Our target is a bacterial protein of the MoaD/ThiS family, a group of small sulfur carriers with a ubiquitin-like fold.

Here is its sequence: MQVKLYATLRALAGVTTLELPLADGATVRQLAECLAEHCPALAAQIFEPSGELSRRVHFMVDGRNSRWLPQGSETPLHSRQTLDVFPPAAGG

The site is built around a sheet surface that includes Y6, H58, M60 and F86. Around it lie the arginines R55, R56 and R64, a short helix carrying W68, and the tail from P87 onward.

We begin with this 93-residue minibinder: SLIFLRSALLPFSPEEFEKILKDEDEEAISKLVKQIKKKFGLDGPVGLGPDPDDENTLILLLDSKNGDVYIVKIKRIEDSDKVSASLFKFEDD

The predicted pose of the binder on its target:
């Protein structure tokens, strides 16, 4: 399953795109976990120290923030979707 | 960090924007995205969703071919048929 990284996430990962070993039906949470596992430099951005998924990192599924989707971080994913991850939009 | 670049007003009624904030009107969302891209001269993939710190603010995330990332924050204007769009550039450290 392919995911594209943006801005500081791209810089921390050293790549624009990651191929993650996730099957169709994996959740946004599982994507986040897999991403942090494959790229440990991203872990502190993606997860709070408590282990909760960051509210401020944007996981986009076909151009929509997963926070808009009815299942939120439990949204099932499909490999044909575009998956984009943006860092926090801090600035106010 | 974010660097403010400029702002613009876009013609969206309070009712129209409320549906956009709830992801309830795909045509209105598409219209908003197209107007923002045209107004600010932006291209690339688009991420869209509510501001995690303010549910009444919409965030649009855009990539450019040069690797720059832009953020547009869209807010309603009280008693107006327009919304404000503020363009920011993502500064890499």
């Amino acid at each position: 399953m392919q995911v594209k990284l943006y801005a500081t996430l791209r810089a921390l990962a050293g790549v624009t795109t990651l191929e993650l070993p996730l099957a169709d039906g994996a959740t946004v949470r599982q994507l986040a976990e897999c991403l942090a596992e494959h790229c440990p430099a991203l872990a502190a951005q993606i997860f709070e120290p408590s282990g909760e998924l960051s509210r401020r990192v944007h996981f986009m599924v076909d151009g929509r923030n997963s926070r808009w989707l009815p299942q939120g971080s439990e949204t099932p994913l499909h490999s044909r979707q575009t998956l984009d991850v943006f860092p926090p939009a801090a600035g106010g | 960090s974010l660097i403010f670049l400029r702002s613009a007003l876009l013609p969206f009624s309070p009712e129209e924007f409320e549906k956009i904030l709830k992801d309830e009107d795909e045509e209105a969302i598409s219209k908003l995205v197209k107007q923002i891209k045209k107004k600010f001269g932006l291209d690339g993939p688009v991420g869209l969703g509510p501001d995690p710190d303010d549910e009444n603010t919409l965030i649009l995330l855009l990539d450019s071919k040069n690797g720059d990332v832009y953020i547009v924050k869209i807010k309603r204007i009280e008693d107006s048929d327009k919304v404000s769009a503020s363009l920011f550039k993502f500064e890499d450290d």

Every structure and every effect on binding that we discuss is computed, and none is measured. At each step we make one or two replacements in the binder and compare the result with the running best.

## Step 1: position 69

We start with V to W at position 69, and the calculation strongly disfavors it. The valine sits in the binder's fourth strand, against the target's Y6, A7 and F86. With tryptophan there, the complex has no reliable arrangement, so we have no new contacts to inspect. A plausible reading is that the double ring needs more room than this spot offers.

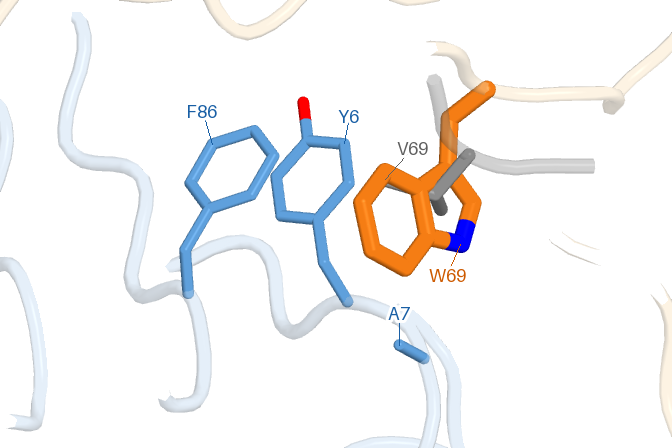
V to W at position 69 near the target's Y6, A7 and F86, with the old side chain in gray, the new one in orange and target residues in blue. Dashes in these pictures mark polar contacts in a single prediction; only those that persist from model to model count as bonds in the text.

## Step 2: position 61

Next comes L to Q at position 61, which is predicted to be very damaging. This leucine reaches from the third strand onto the target's H58, M60 and F86, a largely nonpolar patch. The glutamine variant cannot be placed with confidence. Burying an amide without hydrogen-bond partners is costly, and that may be the trouble here.

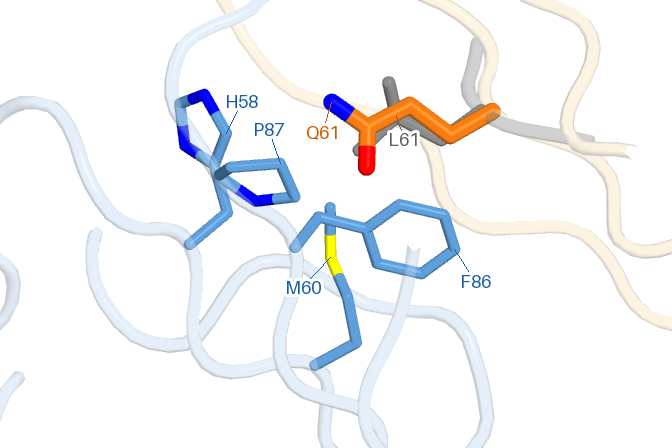
L to Q at position 61, with the target's H58, M60, F86 and P87.

## Step 3: positions 47 and 53

Now we pair G to L at position 47 with D to N at position 53, and computed binding goes down sharply. The glycine, in the second strand, only grazes the target's M60 and G63, while the loop aspartate forms a salt bridge with the target's R56. Asparagine gives up that charge and leucine adds bulk, but with two replacements and no dependable model, we cannot say which matters.

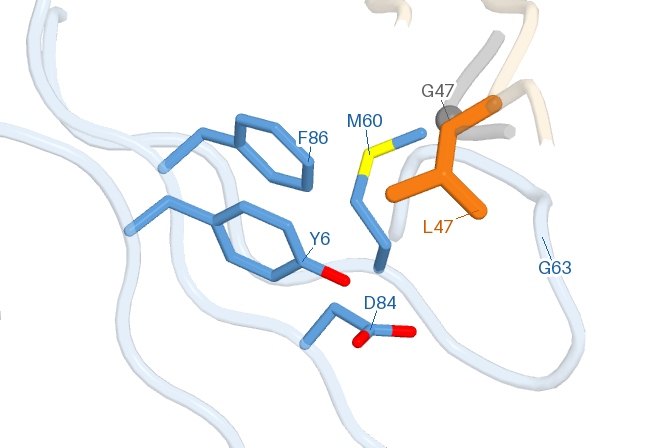
G to L at position 47, with the target's Y6, M60, G63, D84 and F86.

## Step 4: positions 47 and 63

With G to S at position 47 and D to W at position 63, we get a design expected to be a much weaker binder. The aspartate, in the third strand, pairs with the target's K4 and rests against its Y6. Tryptophan cannot keep that salt bridge, and serine puts a hydroxyl near the target's M60. Either could hurt, and the binding mode is too uncertain to tell us.

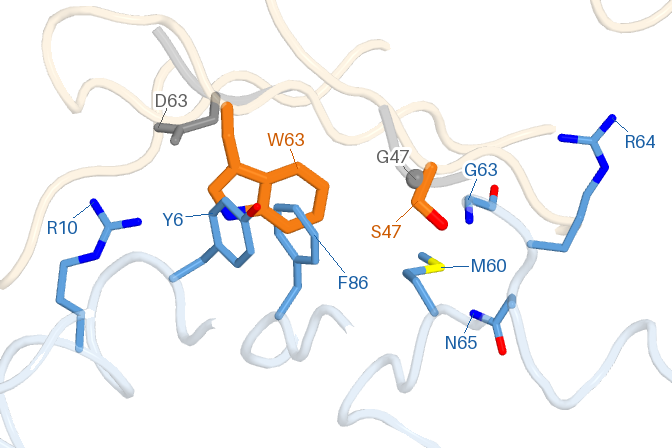
D to W at position 63 and G to S at position 47, laid onto the earlier design's pose, with target residues including Y6, R10, M60 and F86.

## Step 5: position 58

L to I at position 58 is predicted to be tolerated, with about the same binding. Both side chains lie against the target's W68 from the third strand, so the branch point seems to matter little. The binder's D53 also picks up a salt bridge with the target's R55, to no evident benefit. The starting design remains the running best.

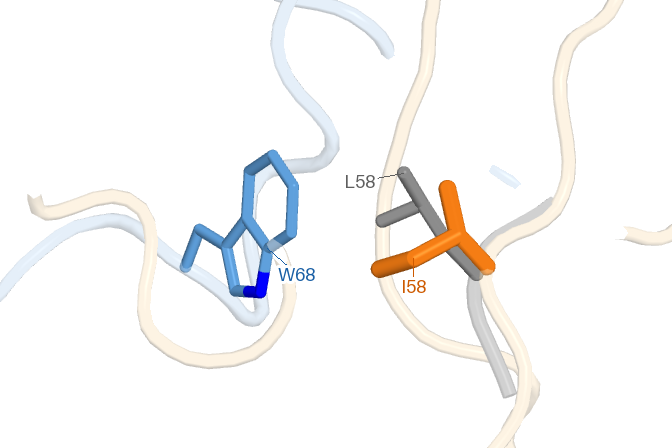
L to I at position 58, beside the target's W68.

## Step 6: positions 47 and 92

We combine G to F at position 47 with D to Y at position 92, and this design is predicted to bind far more tightly. Where glycine made only glancing contact, phenylalanine covers the target's M60, G63, D84 and F86. Near the binder's end, the loop aspartate hardly reached the target's A7 and T8, whereas tyrosine settles against T8 and A11. The binder's P50 also gains contact with the target's N65 and R67.

Both rings appear to cover underused surface, though we cannot divide the credit. We carry both forward in the new running best.

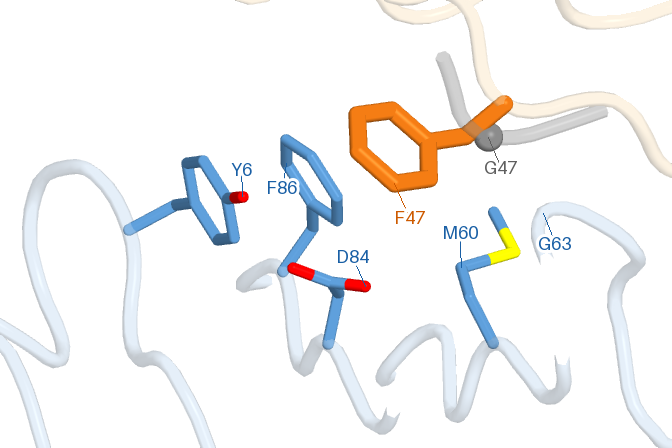
G to F at position 47, with the target's Y6, M60, G63, D84 and F86.

## Step 7: position 52

For P to L at position 52, computed binding falls a long way. This loop proline touches the target's R56 and makes a backbone hydrogen bond to its R55. The leucine variant yields no trustworthy complex. Proline restricts the backbone, so perhaps it holds the loop in the shape those contacts need.

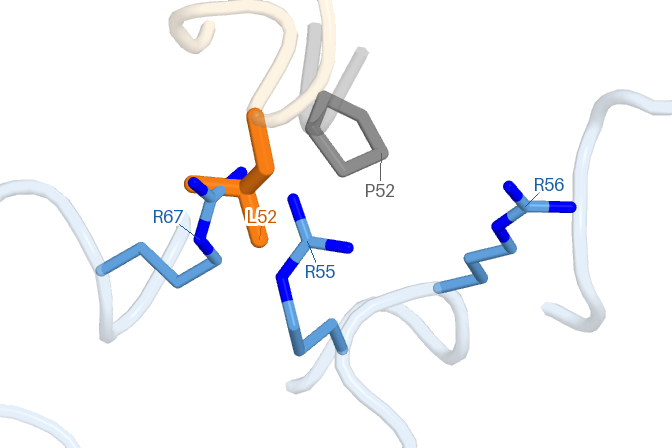
P to L at position 52, laid onto the earlier design's pose, with the target's R55, R56 and R67.

## Step 8: position 92

Y to P at position 92 is heavily disfavored by the calculation. We remove the ring that lies on the target's T8 and A11, and the binder's placement becomes uncertain. That suggests the tyrosine is useful. But proline also constrains the chain, so this does not tell us how much tyrosine contributes over the original aspartate.

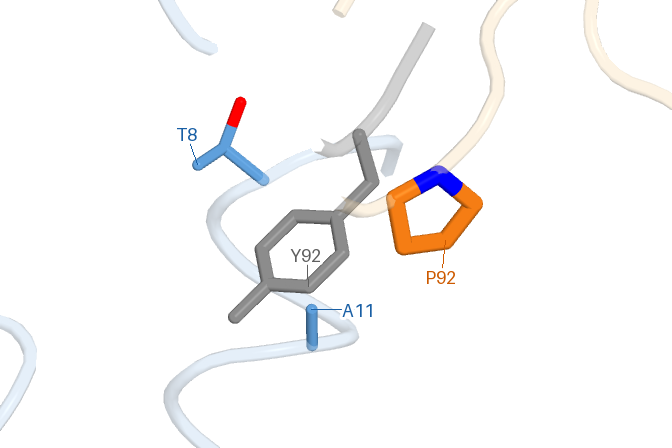
Y to P at position 92, with the target's T8 and A11.

## Step 9: position 71

I to V at position 71 is predicted to be advantageous. This fourth-strand residue meets A89 in the target's tail, and it still does with one carbon fewer. Elsewhere, the binder's P52 gains contact with the target's R55, while its Y92 loses the target's A11. The smaller side chain may let the surfaces settle better, though the contacts give no clear explanation. Valine joins the running best.

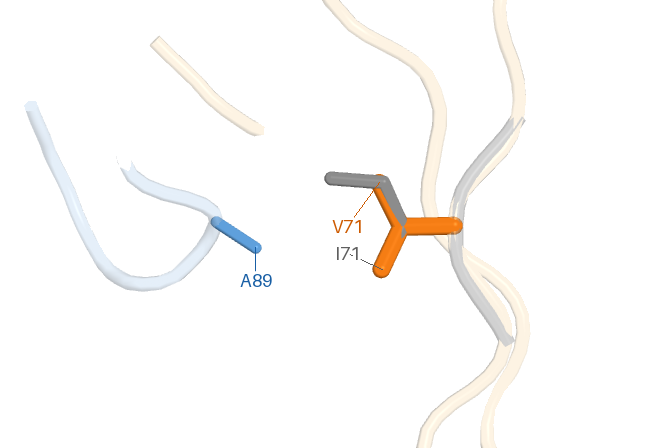
I to V at position 71, beside the target's A89.

## Step 10: position 61

With L to Y at position 61, the design is predicted to bind more weakly. Tyrosine keeps the leucine's contacts with the target's H58, M60 and F86, and adds hydrogen bonds to the backbone of P87 and A89. Around that A89, the binder's I59 and K73 come into contact and V71 drops away, while the binder's Y92 regains the target's A11.

Notice that extra contacts need not improve a prediction. Taking this together with glutamine, we might infer that the patch prefers a compact, wholly nonpolar side chain. We keep leucine.

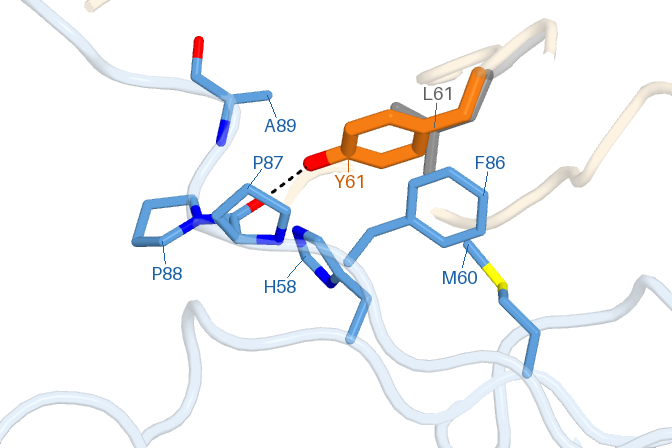
L to Y at position 61, with the target's H58, M60, F86 and P87 to A89.

## Step 11: position 23

We try D to G at position 23, and computed binding goes up. The loop aspartate has a salt bridge with the target's R64 and leans on its W68. Glycine gives up the bridge and just brushes W68, and the binder's L61 also loses the target's M60. These losses do not explain the gain. Possibly glycine relaxes the loop, while the binder's E26 still serves R64. This becomes our running best.

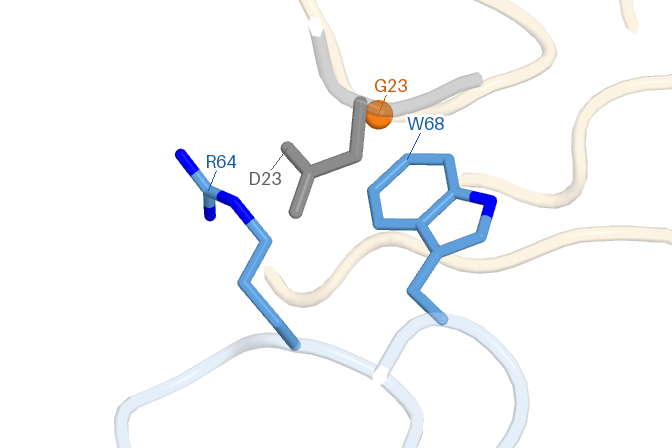
D to G at position 23, with the target's R64 and W68.

## Step 12: position 20

I to K at position 20 is expected to give a far weaker binder. Either residue, here in the first helix, scarcely reaches the target's W68, so the changes lie elsewhere. The binder's E26 loses its salt bridge to the target's R64, and its L48 loses both contact with R64 and a backbone hydrogen bond to the target's G63. New contacts from the binder's G23, V69 and F90 do not compensate. The isoleucine may support the binder's own structure in this region.

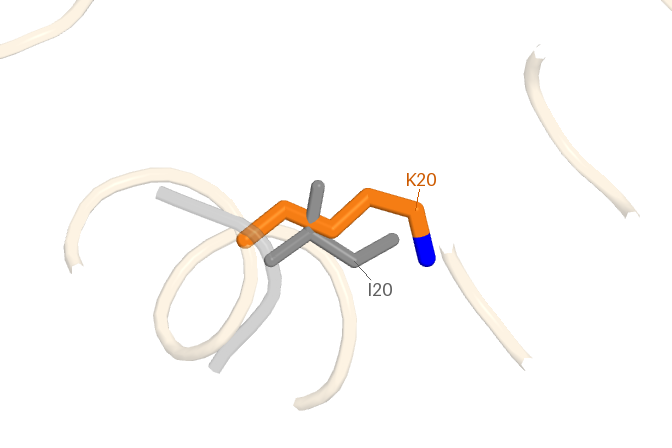
I to K at position 20, with no target residue close enough to be drawn.

## Step 13: position 59

The calculation disfavors I to D at position 59. Before and after, this third-strand residue lies at the very margin of the target's H58 and A89. The one contact lost is between the binder's P52 and the target's R55, which explains little. Aspartate generally suits strands less well than isoleucine, so the cost may arise within the binder.

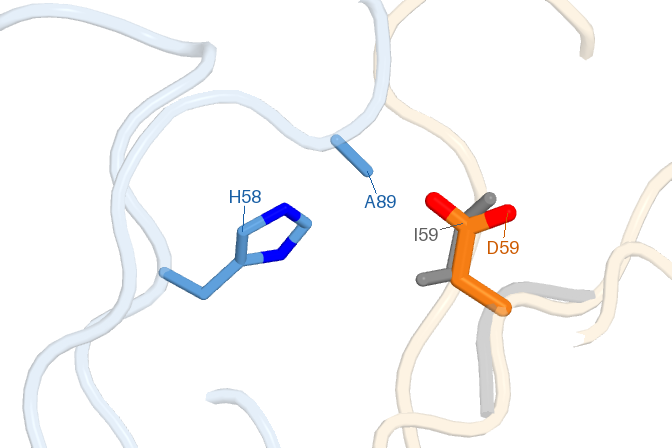
I to D at position 59, with the target's H58 and A89.

## Step 14: position 26

E to D at position 26 is predicted to be severely damaging. From the second helix, both acids form a salt bridge with the target's R64, but in the variant the binder's L48 no longer touches that arginine. Perhaps the shorter acid draws R64 out of position. Keeping the charge does not appear to be enough.

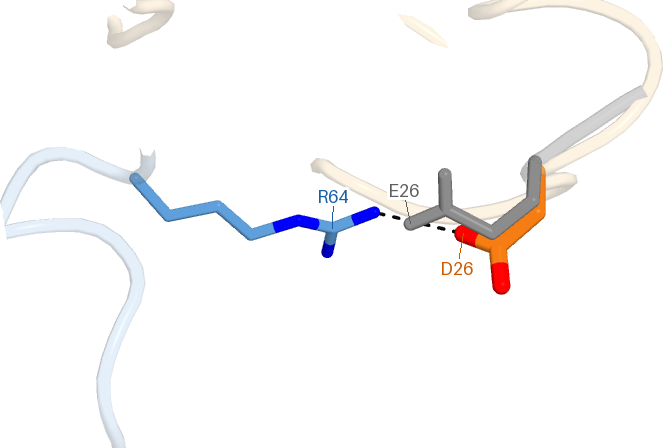
E to D at position 26, beside the target's R64.

## Step 15: position 20

With I to Y at position 20, computed binding drops steeply. Like isoleucine, tyrosine makes almost no contact with the target's W68. The binder's L61 recovers the target's M60, but its L48 again comes away from the target's R64. Lysine and tyrosine are chemically very different, so their shared result suggests that isoleucine's shape helps organize this part of the binder.

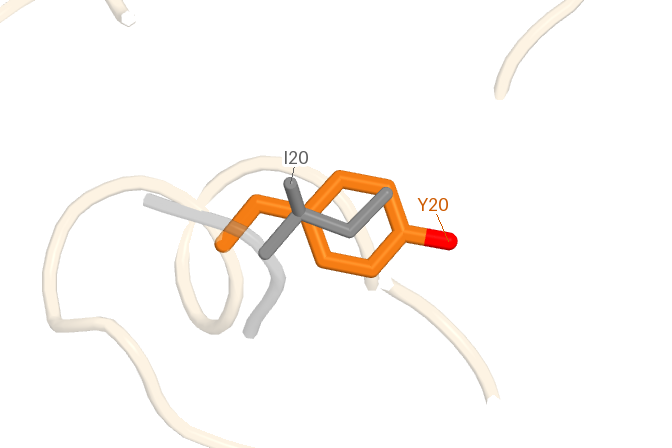
I to Y at position 20, with no target residue close enough to be drawn.

## Step 16: position 47

F to Y at position 47 leaves computed binding essentially unchanged. In the running best, phenylalanine touches the target's Y6, M60, G63, D84 and F86. Tyrosine keeps the last four and meets Y6 through a hydrogen bond. The ring seems to do the work, with the new bond perhaps just repaying the cost of taking a hydroxyl out of water. Phenylalanine stays.

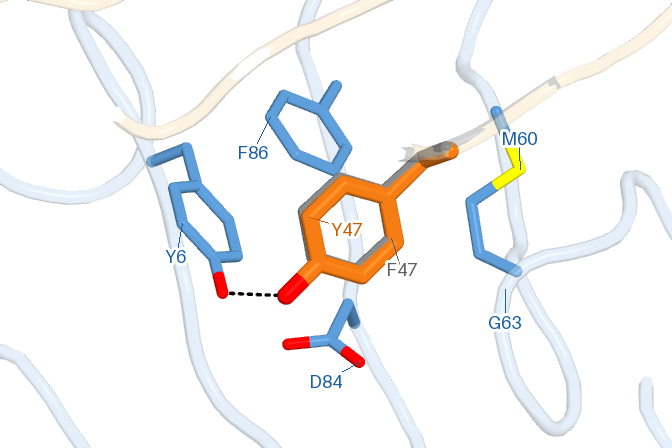
F to Y at position 47, with the target's Y6, M60, G63, D84 and F86.

## Step 17: position 58

L to H at position 58 is predicted to bind much more weakly. Leucine rests on the target's W68, while the new histidine holds no lasting contact with the target. The binder's L21 also loses its backbone hydrogen bond to W68. The binder's P52 trades the target's R55 for the target's H58, and its V69 gains the target's Y6. Since isoleucine is tolerated here, W68 seems to want an aliphatic neighbor.

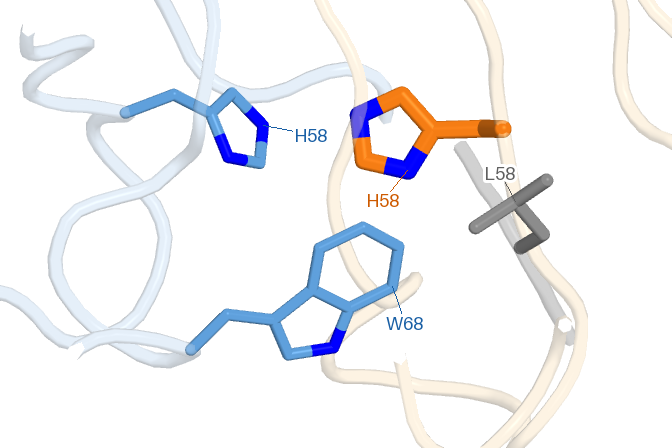
L to H at binder position 58, with the target's H58 and W68.

## What this target wants

The best design overall is the one from step 11. It carries G23, F47, V71 and Y92, and it is predicted to bind far more tightly than the start, with a confidently modelled interface.

Its sequence is: SLIFLRSALLPFSPEEFEKILKGEDEEAISKLVKQIKKKFGLDGPVFLGPDPDDENTLILLLDSKNGDVYVVKIKRIEDSDKVSASLFKFEYD

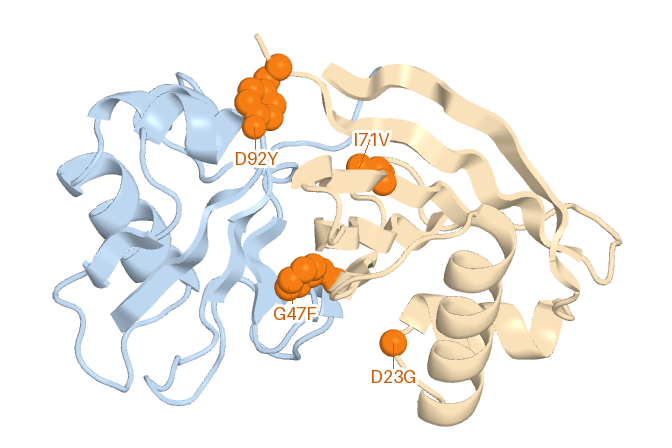
The final complex, with the target in pale blue, the binder in pale orange and the side chains that differ from the start as orange spheres.

On the target's sheet, around M60 and F86, the predictions favor an aromatic ring at binder position 47, leucine at 61 and valine at 69. The binder's L48 ties in through backbone hydrogen bonds to the target's G63 and N65. Against the target's W68, leucine or isoleucine suits position 58. Valine at 71 is preferred beside the target's A89, and tyrosine at 92, which arrives together with F47, covers the target's A7, T8 and A11.

Around the rim, the modelled design pairs its E26 with the target's R64, D53 with R56 and D63 with K4, although the last two are never tested alone. The predictions also favor proline at 52, glycine at 23, and isoleucine at 20 and 59, even though those isoleucines hardly meet the target.

They argue against tryptophan at 69, glutamine or tyrosine at 61, histidine at 58, proline at 92 and a shorter acid at 26. More generally, they favor side chains that fit the nonpolar surface and preserve the binder's shape over simply adding hydrogen bonds or salt bridges.